Client: The target is XkdI, a protein of the phage-like element PBSX in Bacillus subtilis: MKIAGLKQLNTALKEAASGGFSRQASRWLEECGQDFLEIVQSELISTQTIDTEKLLSSFEKGAEDNLWIVQSGGLSLEVGTQLDYASFLNDGHWTSKQDVRWVPGRFQGSRFIYDPAASTGMALKRKWIPGTGYWDHALLLYEQLFEKSLESKLRQWLKKL

The starting design is a 63-residue minibinder: VLVITKKASRRKRKGKRRSRKSRPILLRASFDPDSGTLSLTRYKYDDDDDDEYTTDYTITESQ

A model of the two together, with the target as the first chain:
């Protein structure tokens, strides 16, 4: 990709160190953060994950458990969620930490009847719950859009100089 | 002429993990005005490792 206006952009990069261009970059990062979180929410909805209302709202800027951390005068932005299970839902998880749990009880035909006093029972194996990939899909989509957005934003900034 | 150069990198986090019960899921975006680099950083959490994956977009001048 080639962009005309080399001297003007070099001047803008120097002004970023002096604060002028930094405000434009900071504003752009805020837009990117909001755009990304909206993509994450869309992926949550499209994967039809049950009981994700709390997780969905945690991706709104300013909401409970939302991560929106601005540093370096607005030149660094971290966005996401603090909810413990957010990564498990994306990556997948086991239904328990133990490979096998003993459940006391007995079978009546094919039906298992729980009975804590029984000397018999069954071994209940843990199961892998596949991840939805909502975050990874959002990252993939956003990275592609980010590259196009960067090119567009640079051309826009050059015009304003 | 301005050229955007894309560079991907991976960084392994060192040391013993502390407070690993809380693993936030986040994306970091940052701009370094001195180098003209925009960075996207994401994290992967394994049992024993936390990895950082960064994509850098560096804006350089070409003759």
């Amino acid at each position: 990709m080639k962009i005309a206006g080399l001297k003007q952009l070099n001047t803008a990069l120097k002004e970023a160190a002096s604060g002028g261009f930094s405000r434009q970059a900071s504003r752009w990062l805020e837009e990117c953060g909001q755009d990304f979180l909206e993509i994450v929410q869309s992926e949550l909805i499209s994967t039809q994950t049950i009981d994700t209302e709390k997780l969905l709202s945690s991706f709104e800027k300013g909401a409970e458990d939302n991560l929106w951390i601005v540093q370096s005068g607005g030149l660094s932005l971290e966005v996401g969620t603090q909810l413990d299970y957010a990564s498990f839902l994306n990556d997948g998880h086991w239904t328990s930490k133990q490979d096998v749990r003993w459940v006391p009880g007995r079978f009546q035909g094919s039906r298992f009847i729980y009975d804590p006093a029984a000397s018999t029972g069954m071994a209940l194996k843990r199961k892998w719950i596949p991840g939805t990939g909502y975050w990874d899909h959002a990252l993939l989509l956003y990275e592609q859009l980010f590259e196009k957005s960067l090119e567009s934003k640079l051309r826009q900034w050059l015009k304003k100089l | 002429v301005l050229v955007i150069t894309k560079k991907a990198s991976r960084r392994k986090r060192k040391g013993k993990r502390r407070s690993r019960k809380s693993r936030p899921i986040l994306l970091r975006a940052s701009f370094d005005p001195d180098s003209g680099t925009l960075s996207l950083t994401r994290y992967k959490y394994d049992d024993d490792d936390d990895d950082e994956y960064t994509t850098d977009y560096t804006i350089t001048e070409s003759q």

What does the site look like?

Consultant: The binder's second strand pairs with the target's backbone from Leu75 to Thr81. Its other strands lie against helices carrying target Leu139, Phe146, Leu150 and several glutamates. Every verdict on binding here comes from assessing predicted structures, so neither structures nor outcomes are measured.

Client: The first trial is p.Lys6His + p.Ser30Tyr. What happens?

Consultant: Binder Lys6, in the first strand, forms salt bridges with target Glu143 and Glu147, while Ser30, in the second, touches target Ser76. Predicted affinity holds steady, so the start remains the baseline. His6 loses the bridges, and Tyr30 adds target Leu75; the effects may be small or may cancel.

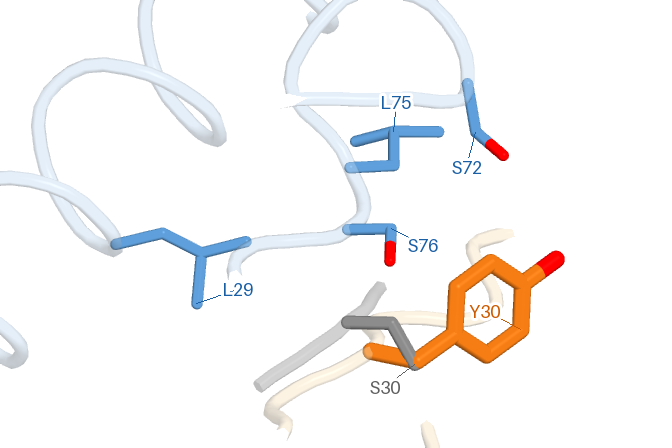
Mutation p.Ser30Tyr near target Leu75 and Ser76, with the old side chain gray, the new one orange and target residues blue. In every panel, a dashed line is a polar contact in that particular model; only those that persist from model to model count as bonds in the text.

Client: What about p.Ile4Val + p.Leu40Val?

Consultant: Ile4 rests on target Leu150 and Leu154, and third-strand Leu40 on target Tyr142 and Phe146. The pair is computed to be unfavorable. The binder sits differently, with Val4 against target Arg155 and Val40 against target Phe146 and Leu150. Shorter side chains may support the original arrangement less well.

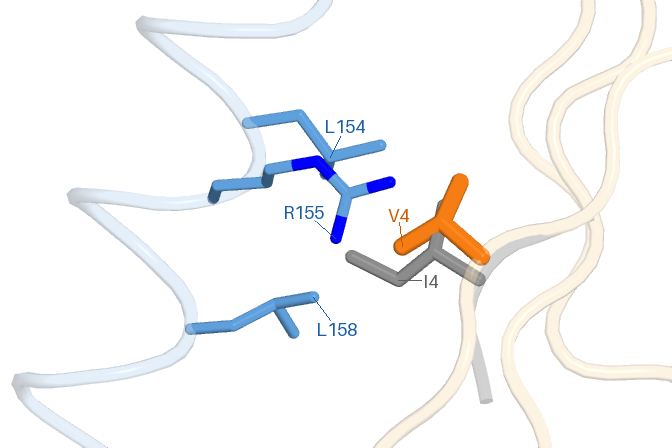
Mutation p.Ile4Val near target Leu154, Arg155 and Leu158, with the old binder overlaid on the new pose.

Client: And p.Phe31Leu?

Consultant: Second-strand Phe31 contacts target Phe21 and shares a backbone hydrogen bond with target Leu75. The mutation is computed to be neutral. Leu31 gives up the aromatic contact but keeps the bond, so the ring seems dispensable.

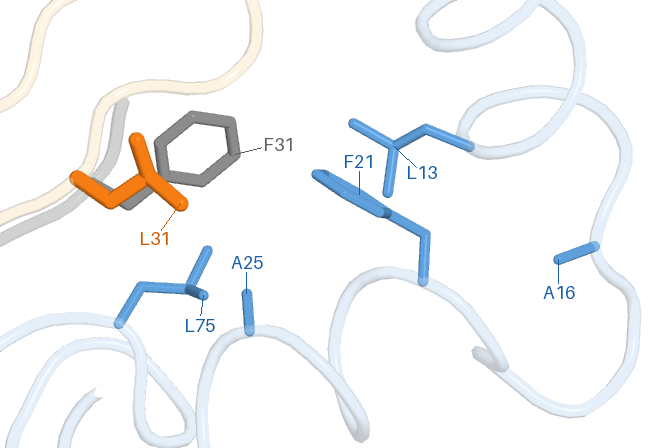
Mutation p.Phe31Leu with target Leu13, Phe21 and Leu75.

Client: How does p.Phe31Gly + p.Glu61Leu fare?

Consultant: Besides that same ring, this replaces fourth-strand Glu61, which touches target Leu6. Predicted affinity decreases. Gly31 retains the backbone bond, and Leu61 meets target Leu158. Glycine may leave a gap or loosen the strand, though either mutation could be responsible.

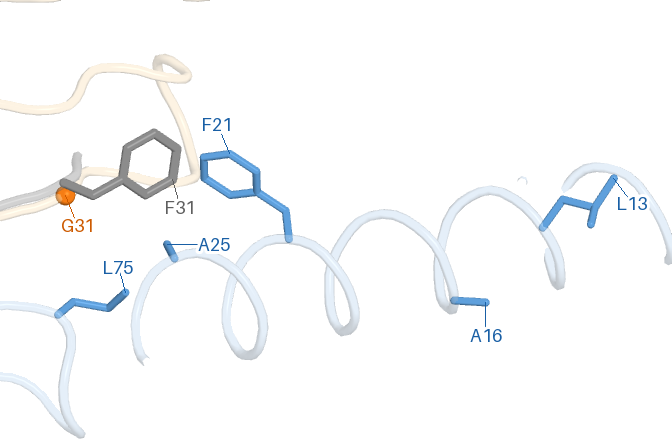
Mutation p.Phe31Gly with target Leu13, Phe21 and Leu75.

Client: What does p.Lys21Tyr + p.Leu26Thr do?

Consultant: Loop residue Lys21 grazes target Asp84, and second-strand Leu26 leans on target Leu67. Predicted affinity hardly moves. Tyr21 reaches target Phe88 and Thr26 hydrogen-bonds to target Glu78, but neighboring binder residues lose packing, perhaps offsetting those gains.

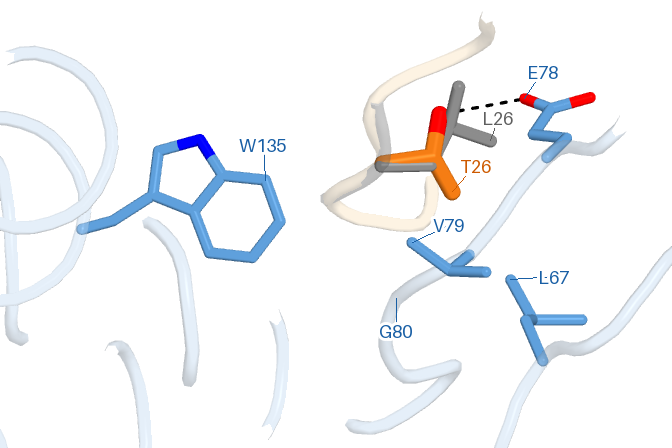
Mutation p.Leu26Thr beside target Leu67, Glu78 and Val79.

Client: And p.Gly36Leu?

Consultant: Gly36, in the third strand, has no consistent partner. Predicted affinity increases slightly, making this the baseline. Leu36 reaches target Leu13, probably burying some nonpolar surface that glycine cannot cover.

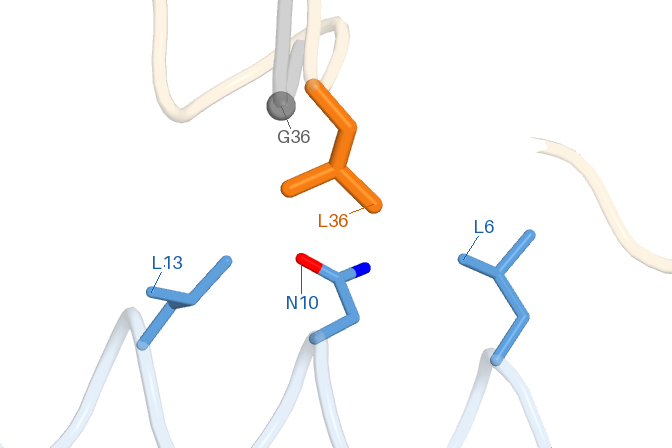
Mutation p.Gly36Leu near target Leu6, Asn10 and Leu13.

Client: What comes of p.Leu27Lys?

Consultant: Leu27, on the pairing strand, sits among target Phe36, Trp135 and Leu139. The mutation is predicted to destabilize the complex. Lys27 keeps those neighbors and the backbone bond to target Val79, and even adds target Tyr142. The likely cost is burying a charge in hydrophobic surroundings.

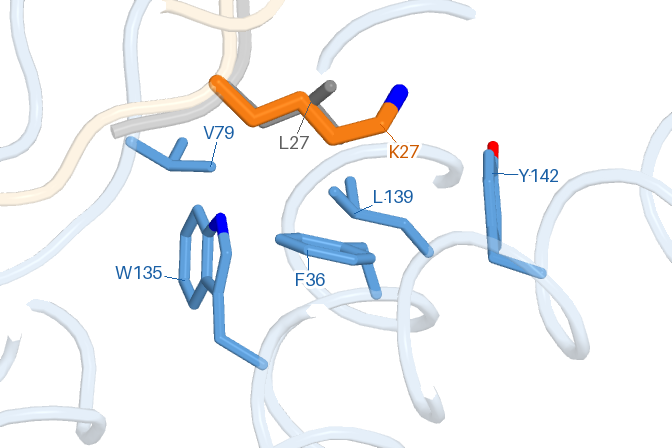
Mutation p.Leu27Lys among target Phe36, Trp135, Leu139 and Tyr142.

Client: And p.Ile4Lys?

Consultant: In this baseline, Ile4 touches target Leu150 and Glu151. Lysine is computed to be unfavorable. It forms a salt bridge with target Glu151 and meets Glu147, but leaves Leu150, and third-strand packing thins too. An ion pair apparently cannot repay the lost hydrophobic contact.

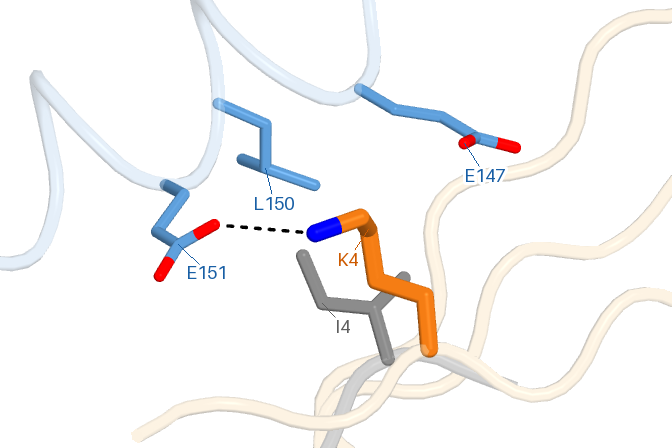
Mutation p.Ile4Lys with target Glu147, Leu150 and Glu151.

Client: How about p.Arg23Trp?

Consultant: Arg23, in a binder loop, only brushes target Asp84 and Ser87. Predicted affinity is essentially unchanged. Trp23 likewise skims them and target Leu83, presumably burying little of its ring.

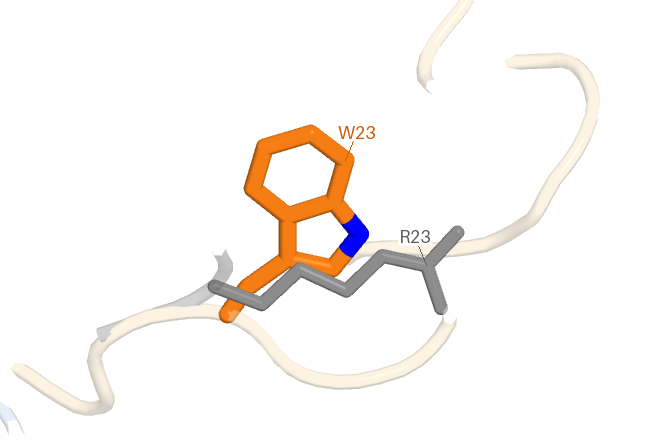
Mutation p.Arg23Trp, with no target residue close enough to draw.

Client: What happens with p.Ala29Ile + p.Tyr43Ile?

Consultant: Ala29 pairs through its backbone with target Leu77, while third-strand Tyr43 scarcely reaches target Glu78. Together the mutations are predicted to stabilize the complex, and both enter the baseline. Ile29 keeps the pairing and adds target Cys32; Ile43 has no lasting contact. A strand-favoring side chain filling space at 29 is a plausible explanation, but the trial doesn't isolate it.

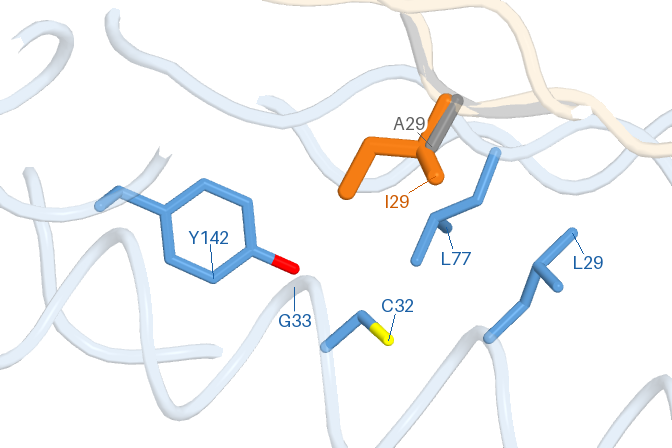
Mutation p.Ala29Ile near target Leu29, Cys32 and Leu77.

Client: And p.Ile4Met?

Consultant: Ile4 now lies against target Leu150. The swap is computed to be neutral. Met4 retains that contact and extends to target Glu147 and Glu151, suggesting that a flexible nonpolar chain can substitute.

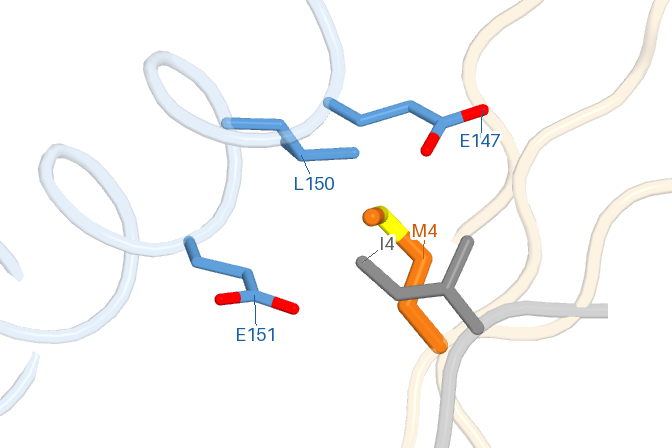
Mutation p.Ile4Met with target Glu147, Leu150 and Glu151.

Client: What of p.Ile4Leu + p.Arg28Tyr?

Consultant: Ile4 again starts on target Leu150, and second-strand Arg28 has a salt bridge to target Glu78. Here predicted affinity decreases. Leu4 still touches Leu150 and Tyr28 still touches Glu78, but the bridge is gone. Either the lost charge or leucine's different branching could matter.

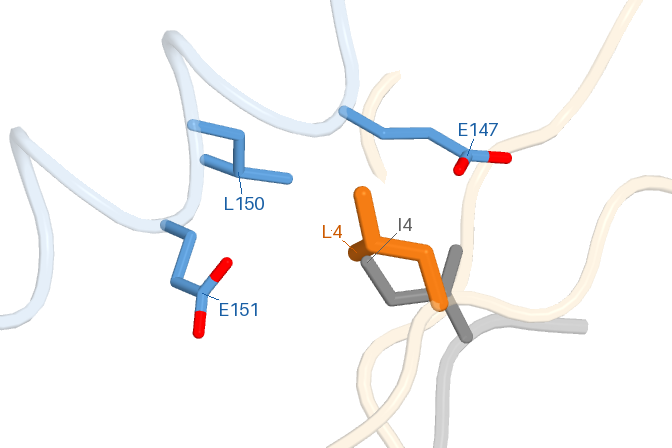
Mutation p.Ile4Leu with target Glu147, Leu150 and Glu151.

Client: How does p.Leu26Trp + p.Arg42Trp turn out?

Consultant: Leu26 contacts target Leu67 and Glu78, and third-strand Arg42 contacts target Leu139. The combination is computed to be favorable and becomes the baseline. The tryptophans keep the same partners, while binder Ile29 gains target Tyr142 and Phe146. Broader rings or closer seating may help, though neither mutation can take sole credit.

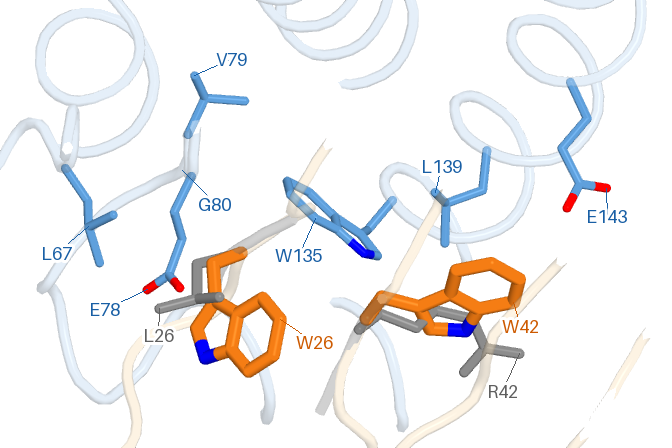
Mutations p.Leu26Trp + p.Arg42Trp with target Leu67, Glu78 and Leu139.

Client: And p.Trp26Met + p.Gln63Val?

Consultant: Trp26 covers target Leu67 and Glu78; the binder's terminal Gln63 has no regular partner. Predicted affinity stays level. Met26 covers the same residues and Val63 remains free, so position 26 seems not to require a ring.

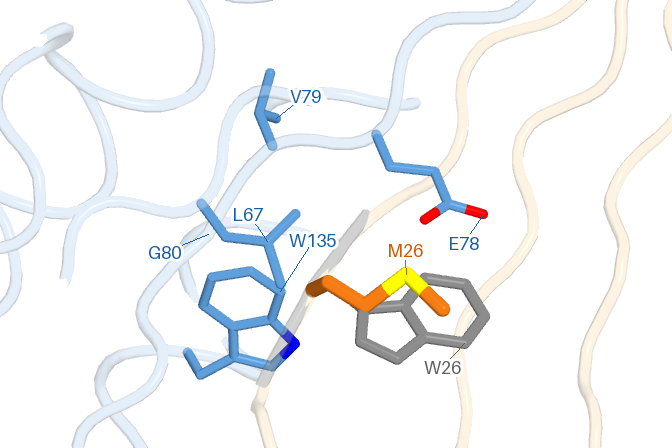
Mutation p.Trp26Met beside target Leu67 and Glu78.

Client: What about p.Arg23Lys + p.Trp42Arg?

Consultant: Arg23 now has a backbone hydrogen bond to target Asp84 and touches target Phe88, while Trp42 rests on target Leu139. There is little change in predicted affinity. Lys23 makes only glancing contact, whereas Arg42 keeps Leu139 and forms a salt bridge with target Glu143, possibly compensating.

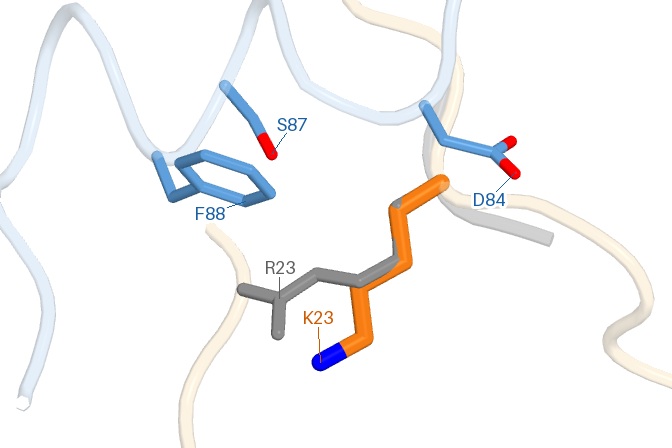
Mutation p.Arg23Lys near target Asp84, Ser87 and Phe88.

Client: And p.Arg28Leu + p.Phe31Tyr?

Consultant: Arg28 bridges to target Glu78, and Phe31 now leans on target Leu13. This pair is computed to be neutral. Leu28 touches Glu78 without the charge pairing, while Tyr31 adds packing against target Leu75 and a hydrogen bond to target Asn10. The bridge appears either minor or replaceable.

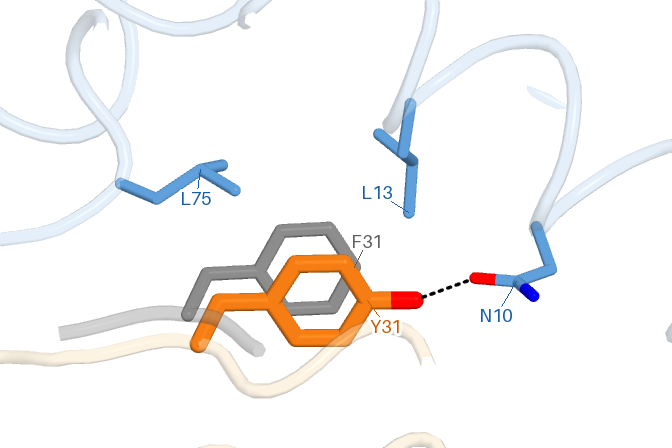
Mutation p.Phe31Tyr with target Asn10, Leu13 and Leu75.

Client: What does p.Ile25Tyr do?

Consultant: Ile25 pairs with the backbone of target Thr81 and nestles among target Phe59, Ala86, Ser87 and Trp135. The complex is predicted to be about as stable as before. Tyr25 hydrogen-bonds to target Asn90 and Asp91, but binder Leu27 loses target Trp135 and Leu139, perhaps an even trade.

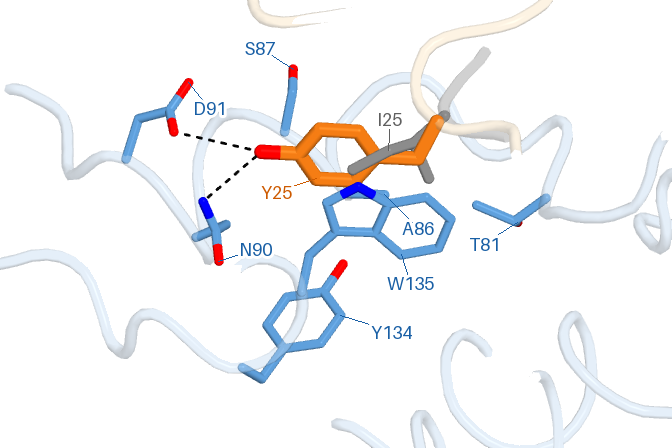
Mutation p.Ile25Tyr among target Asn90, Asp91 and Trp135.

Client: And p.Phe31Tyr + p.Gln63Met?

Consultant: Phe31 starts against target Leu13, with Gln63 unengaged. Predicted affinity remains similar. Tyr31 now meets target Phe21 and Leu75 without bonding to Asn10, hinting that this hydrogen bond is not dependable. Met63 finds no steady partner.

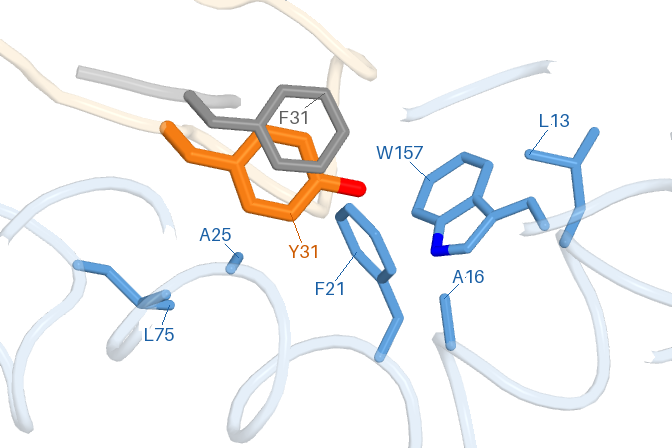
Mutation p.Phe31Tyr near target Leu13, Phe21 and Leu75.

Client: Which design comes out best overall?

Consultant: The one carrying p.Leu26Trp + p.Ala29Ile + p.Gly36Leu + p.Arg42Trp + p.Tyr43Ile. Its modelled interface is confident, and it is computed to be far more favorable than the start: VLVITKKASRRKRKGKRRSRKSRPIWLRISFDPDSLTLSLTWIKYDDDDDDEYTTDYTITESQ

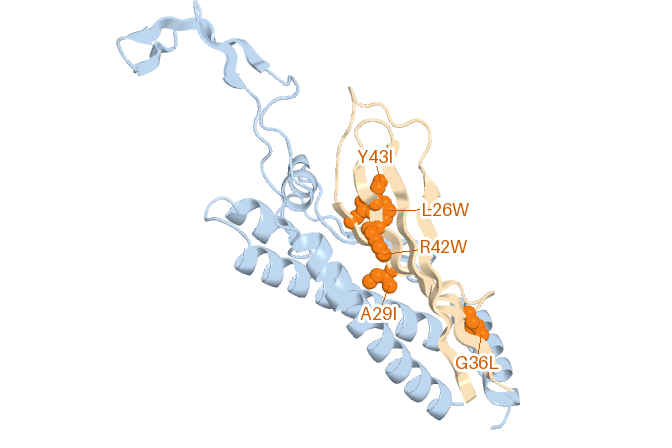
The whole final complex, with the target pale blue, the binder pale orange and side chains that differ from the start as orange spheres.

Client: So what does this target want from a binder?

Consultant: The predictions favor a strand whose positions 25, 27, 29 and 31 pair with the target's backbone and present hydrophobic side chains: isoleucine or tyrosine at 25, leucine at 27, isoleucine at 29, and leucine or an aromatic ring at 31. They also favor nonpolar cover on the target's helices, from isoleucine or methionine at binder position 4, leucines at 36, 38 and 40, and Tyr57. Tryptophans at 26 and 42 help when introduced together, though neither appears indispensable, and positions 23 and 63 seem tolerant.

They argue against lysine at 4 or 27 and, less certainly because those mutations come in pairs, against valines at 4 and 40, glycine at 31, or Leu4 combined with Tyr28. Preserve the hydrophobic packing first, since extra polar contacts do not reliably increase predicted affinity.